Biochemist: The target is a DUF4911 domain-containing protein: MKDKPQTIKATIASGFLDQYIEMLVPALKRKFDVKPGIEGSIFMESGGTDEMLIRFLSNDETAQDIFDFINSKWQFESEPQLIS

The starting binder is a nanobody: EVQLLESGGGEVQPGGSLRLSCAASGFTGDIIAMSWYRQAPGKQREWVSVIKKSGETQYAESVKGRFTISRDNAKNTLYLQMSSLRAEDTAVYYCAKLTSPSEDGAGLYWGQGTLVTVKP

In silico complex, binder last:
């Protein structure tokens, strides 16, 4: 399986976005040997939630493993979504 | 059991001051950050302020210069000093805590809230 661009969309409580990124990037590098993109989409809009886009290169099996890890270990305002 | 308990809310005149407290108990793992949020009736929850593990603070533009977030690590307590209060500050105020129980995860915890009413 070839690596391709993968995206996970997550909704988090506003004000914590930097902390989620600072914790998540090293965790993904450590557990899955991926280099997540720092260019996640950040919307500091009202409503108390922000969208976080987690982008990396992997095959689909690894992307599903990453999604399962994130969804099981990390709390979000709504269930995250794996988007290719 | 993990708990966050807010206190210090009440009624105040415009221009007045209040100090909110958030007592934390039952937590394990590293503290990453703590924040205050507020929600007025019928409105969406709004972020107010964050204090990071490092001590760095950030504020929503609507409260900058009027509110000060701080913490007392010995008492496991987060504070929000509010001054120059306005009617639009009327809301239920919530504290939140982001922790890392392990290198591979993050826990987000919320208090039940304390009501601040600024009389018109």
């Amino acid at each position: 399986m070839k690596d391709k661009p993968q995206t996970i969309k997550a909704t988090i409580a506003s004000g914590f976005l930097d902390q989620y990124i600072e914790m998540l990037v090293p965790a993904l590098k450590r557990k899955f040997d991926v280099k997540p993109g720092i260019e996640g989409s950040i919307f500091m809009e009202s409503g108390g939630t922000d969208e976080m886009l987690i982008r990396f290169l992997s095959n689909d099996e690894t992307a599903q493993d990453i999604f399962d890890f994130i969804n099981s270990k990390w709390q979000f305002e709504s269930e995250p979504q794996l988007i290719s | 059991e993990v708990q966050l308990l807010e206190s210090g809310g009440g009624e105040v005149q415009p221009g007045g001051s209040l100090r909110l407290s958030c007592a934390a108990s039952g937590f394990t793992g590293d503290i990453i950050a703590m924040s205050w949020y507020r929600q007025a009736p019928g409105k969406q929850r709004e972020w107010v302020s964050v204090i990071k593990k490092s001590g760095e603070t950030q504020y929503a533009e609507s409260v900058k210069g009027r509110f000060t977030i701080s913490r007392d690590n010995a008492k496991n307590t987060l504070y929000l000093q509010m001054s120059s209060l306005r009617a639009e500050d009327t809301a239920v105020y919530y504290c939140a805590k982001l922790t890392s129980p392990s290198e591979d995860g993050a826990g987000l915890y919320w208090g039940q809230g304390t009501l601040v009413t600024v009389k018109p």

Where do they meet?

Structural biologist: Target F16 sits among binder A33, S35, V50, A96, L98 and L108, numbered sequentially rather than by antibody convention. The binder's CDR3 loop also reaches target Y20, M23, R30, K31 and K73 to Q75, while its framework meets target S14, G47, G48 and E77. All structures and outcomes here are computed, with no experimental confirmation.

Biochemist: Binder M34, in CDR1, only grazes target F16. Does M34Y push affinity up or down?

Structural biologist: Neither, by the prediction. Tyrosine also just grazes F16, so its ring apparently adds little to the interface. The starting design remains our baseline.

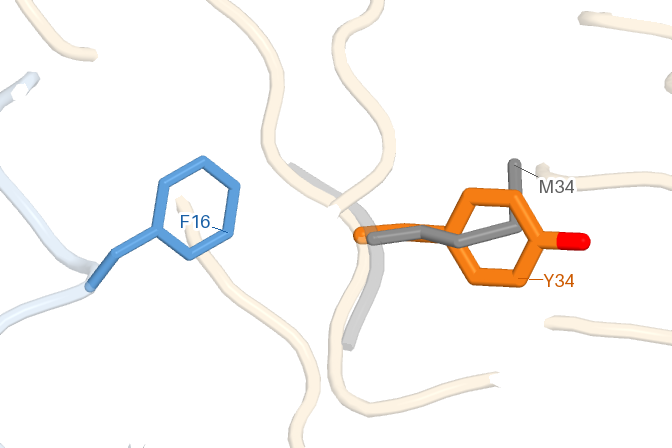
M34Y near target F16, with the old side chain gray, the new one orange and the target blue. Each close-up shows one of several predicted models, with close polar atoms joined by dashes; the text goes by what most predictions agree on, which may be fewer bonds.

Biochemist: Binder A106, in CDR3, rests against target M23 and W74 and forms backbone hydrogen bonds with K73 and Q75. What does A106L do to affinity?

Structural biologist: It raises predicted affinity. Leucine keeps those contacts and reaches target Y20, probably filling a hydrophobic patch more fully. Elsewhere, binder R45 and W110 gain hydrogen bonds, while L108 loses one and I32 leaves target M23. A106L joins the baseline.

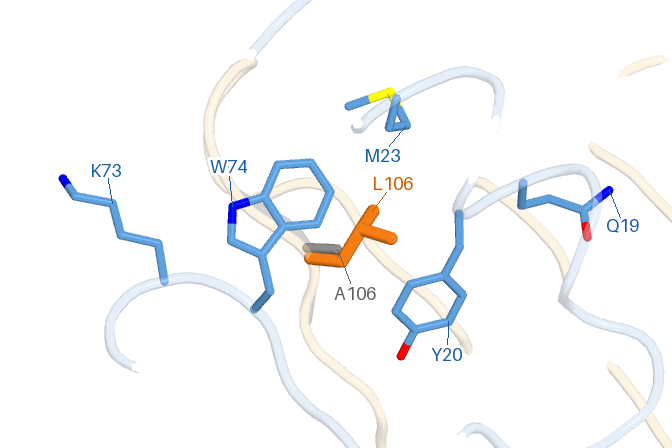
A106L among target Y20, M23, K73 and W74.

Biochemist: Binder V50, in CDR2, touches target F16. Binder D104 makes salt bridges with target R30 and K31 and contacts F69 and W74. What would you expect from V50E/D104I?

Structural biologist: Expect far weaker binding; no reliable pose emerges. A charge beside F16 and the loss of the salt bridges could each be costly, but their effects cannot be separated. The baseline stays.

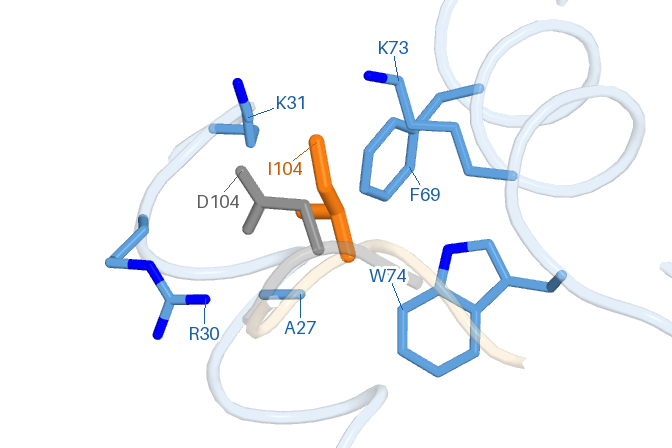
D104I laid onto the earlier pose, near target R30, K31, F69 and W74.

Biochemist: Binder I32 touches target Q19, and binder G107 skims target Q75. Does the I32L/G107K variant bind less well than the baseline?

Structural biologist: No, it is predicted to bind better. L32 touches both Q19 and M23 on the target, perhaps because its branching suits that helix. K107 still only skims Q75, although binder L108 regains its hydrogen bond there, and a few contacts elsewhere drop out. Neither edit can take sole credit, and both carry forward.

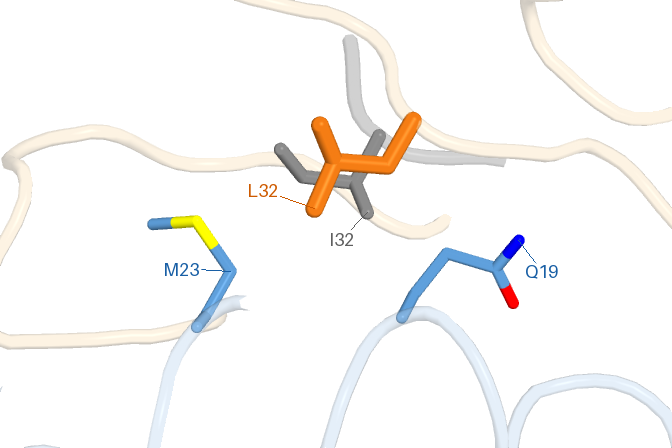
I32L beside target Q19 and M23.

Biochemist: Binder A33, in CDR1, lies against target F16 and Q19. Which direction does binding move with A33S?

Structural biologist: Downward, as modelled. Serine keeps both partners, so the contacts don't explain the drop. Possibly its hydroxyl sheds water beside the aromatic ring without gaining a hydrogen bond. Alanine stays.

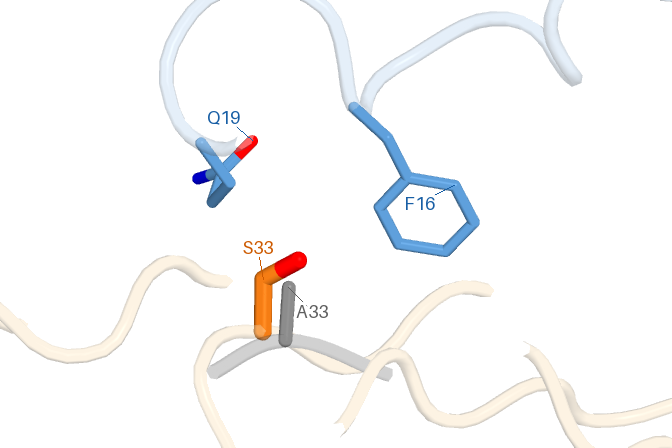
A33S beside target F16 and Q19.

Biochemist: Binder L98, in CDR3, shares those two partners with A33 and also touches target Y20. Does A33G/L98N push affinity up or down?

Structural biologist: Sharply down in the prediction, with no dependable pose. Both edits remove nonpolar surface around target F16, which plausibly leaves the ring poorly covered. Neither is kept.

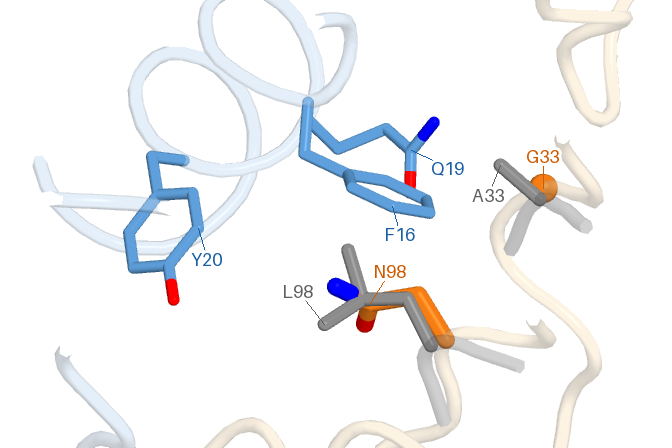
A33G/L98N with target F16, Q19 and Y20.

Biochemist: Binder G105 lightly brushes target M23, K73 and W74. What does G105M do to affinity?

Structural biologist: It leaves predicted affinity about the same. Methionine settles against K73, but that extra contact apparently offers little. The baseline is unchanged.

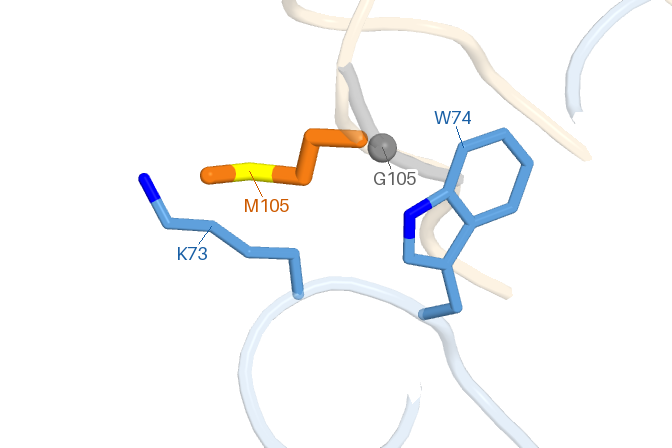
G105M near target K73 and W74.

Biochemist: Binder L32 contacts target Q19 and M23, and binder S100 just reaches M23. What would you expect from L32H/S100G?

Structural biologist: Expect much weaker binding. There is no trustworthy pose to read contacts from. Histidine may suit the methionine poorly, or glycine may loosen CDR3. Both edits are dropped.

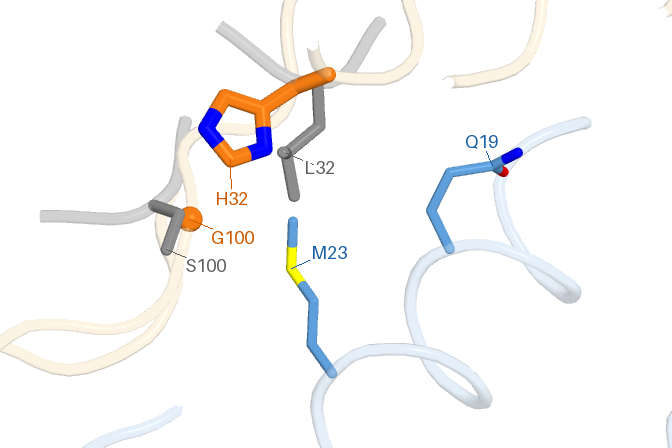
L32H/S100G with target Q19 and M23.

Biochemist: Binder L108 touches target F16 and Q75, and its backbone hydrogen-bonds to Q75. Does the L108V variant bind less well than the baseline?

Structural biologist: No, its computed binding is better. Valine keeps the F16 contact and the hydrogen bond but stops pressing on Q75, and binder W110 regains contact with target A13. The shorter side chain may let this region seat more comfortably. L108V is adopted.

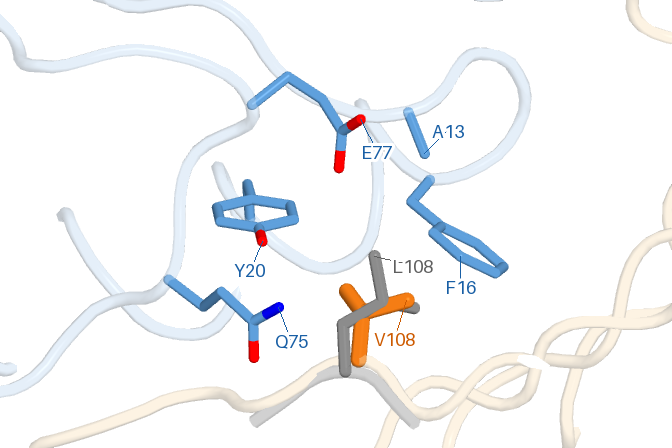
L108V among target A13, F16, Y20 and Q75.

Biochemist: Binder A33 touches target F16 and Q19, binder E103 forms a salt bridge with target R30, and binder K107 skims target Q75. Which direction does binding move with A33G/E103P/K107P?

Structural biologist: Steeply downward in the prediction, without a credible pose. Glycine removes a methyl group beside F16, and proline at 107 could distort the neighboring backbone pairing, but no single cause is isolated. The baseline holds.

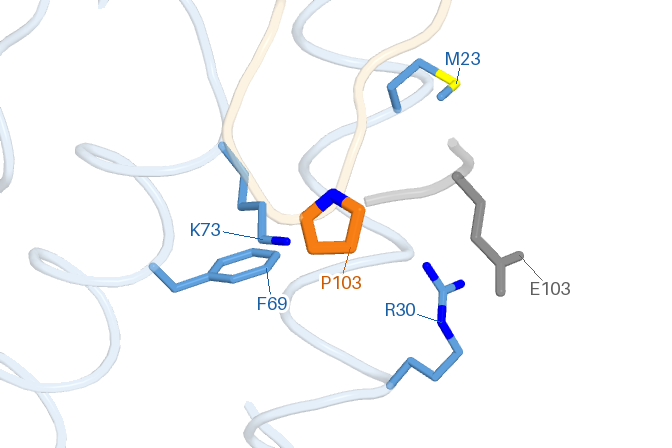
E103P laid onto the earlier pose, near target M23, R30, F69 and K73.

Biochemist: Binder I31, in CDR1, has no consistent target contact. Does I31T push affinity up or down?

Structural biologist: Neither direction, as modelled. Threonine finds no steady partner either, which probably explains the indifference. I31 stays.

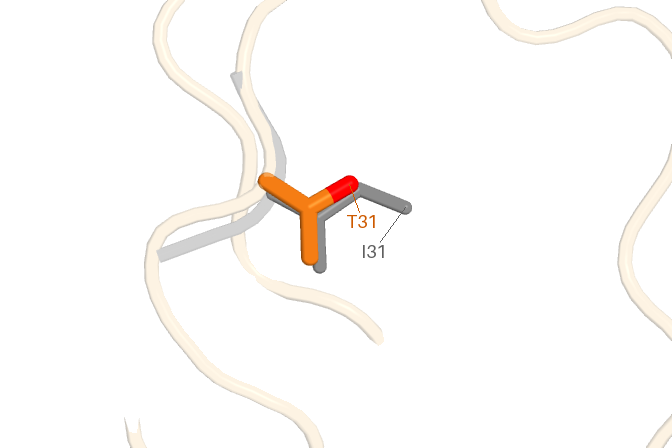
I31T, with no target residue close enough to draw.

Biochemist: Binder D104 pairs with target R30 and K31, while binder L106 nestles against target Y20, M23 and W74. What does D104Y/L106I do to affinity?

Structural biologist: It reduces predicted affinity. Isoleucine keeps leucine's contacts. Tyrosine lies against target A27, R30 and F69 and hydrogen-bonds to R30, but both salt bridges vanish, and binder V108 loses target F16. Lost charge pairing is a plausible cause, though isoleucine's shape may matter too. Neither is kept.

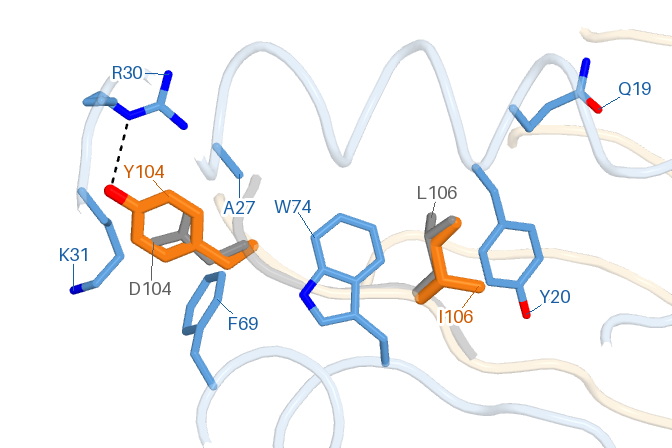
D104Y/L106I among target Y20, A27, R30, K31, F69 and W74.

Biochemist: Binder T99 has no steady target contact, E103 pairs with target R30, and binder G105 brushes target M23, K73 and W74. What would you expect from T99V/E103P/G105Q?

Structural biologist: Expect stronger binding. P103 trades the salt bridge for a backbone hydrogen bond to R30, Q105 rests on K73, and V99 still lacks a partner. Binder K52 also regains contact with target Q19. Proline may steady the loop, though the credit belongs to the set. All three enter the baseline.

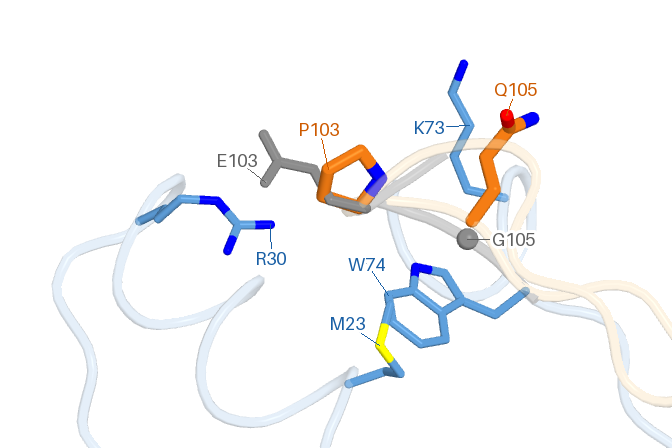
E103P/G105Q near target M23, R30, K73 and W74.

Biochemist: Binder P103 and Q105 now engage target R30 and K73, and binder L106 covers target Y20, M23 and W74. Does the P103E/Q105G/L106A variant bind less well than the baseline?

Structural biologist: Yes, less well by the prediction. E103 restores its salt bridge, but G105 hardly meets the target and A106 retains only its backbone bonds. Binder D104 also loses its links to target K31 and W74. Reduced packing along the loop probably contributes, and the baseline stands.

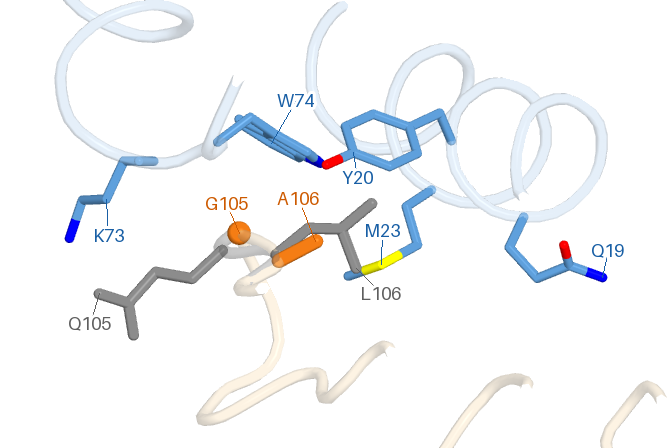
Q105G/L106A among target Y20, M23, K73 and W74.

Biochemist: Binder A33 sits on target F16 and Q19, binder S100 grazes target M23, and binder L106 covers the same hydrophobic patch as before. Which direction does binding move with A33Y/S100F/L106V?

Structural biologist: Far downward, as computed. Y33 hydrogen-bonds to target E22 but leaves F16. F100 packs against M23 while V106 loses it, and binder L32 loses both its partners. The added bulk may displace CDR1 from the helix. None is retained.

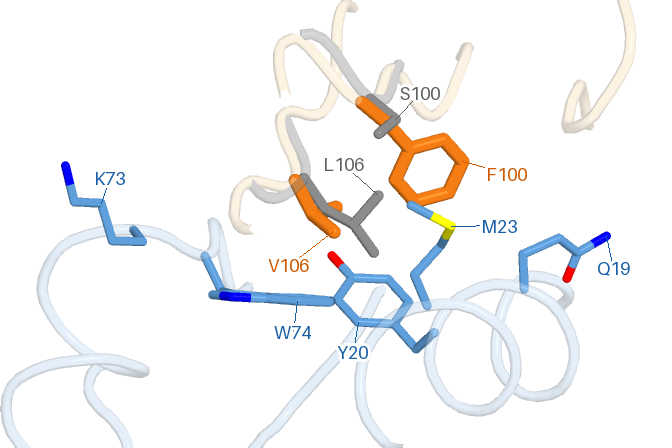
S100F/L106V among target Y20, M23, K73 and W74.

Biochemist: Binder L32 rests on target Q19 and M23. Does L32F push affinity up or down?

Structural biologist: Down, according to the prediction. Phenylalanine keeps both partners and adds target E22, so the contacts alone don't explain it. A rigid ring may fit less comfortably than leucine, which stays.

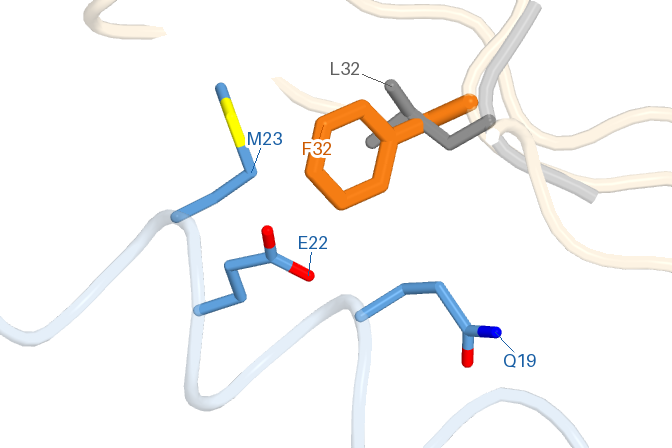
L32F beside target Q19, E22 and M23.

Biochemist: Which design is best overall?

Structural biologist: The one carrying I32L/T99V/E103P/G105Q/A106L/G107K/L108V. It is predicted to bind far better than the start, with a confidently modelled interface: EVQLLESGGGEVQPGGSLRLSCAASGFTGDILAMSWYRQAPGKQREWVSVIKKSGETQYAESVKGRFTISRDNAKNTLYLQMSSLRAEDTAVYYCAKLVSPSPDQLKVYWGQGTLVTVKP

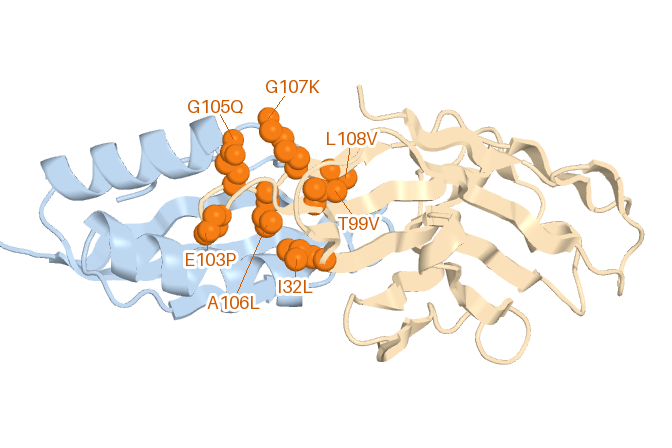
The final complex, with the target pale blue, the binder pale orange and side chains that differ from the start as orange spheres.

Biochemist: What does this target want from a binder?

Structural biologist: The predictions favor compact, nonpolar side chains around target F16: binder A33, V50, L98 and V108. They favor leucine at binder 32, against target Q19 and M23, and at binder 106, against target Y20, M23 and W74, with its backbone paired to K73 and Q75.

Around that core, they favor keeping acidic binder D104 opposite target R30 and K31, whereas the salt bridge from binder 103 is dispensable when V99, P103 and Q105 come together. Binder Y37, R45 and K52 supply further polar contacts, though no variant tests them.

They argue against a hydroxyl at binder 33 and an aromatic ring at 32. Combined edits also caution against putting charge or polarity beside target F16, and against shrinking or enlarging binder A33. Here, a side chain that fits appears to matter more than one that touches more residues.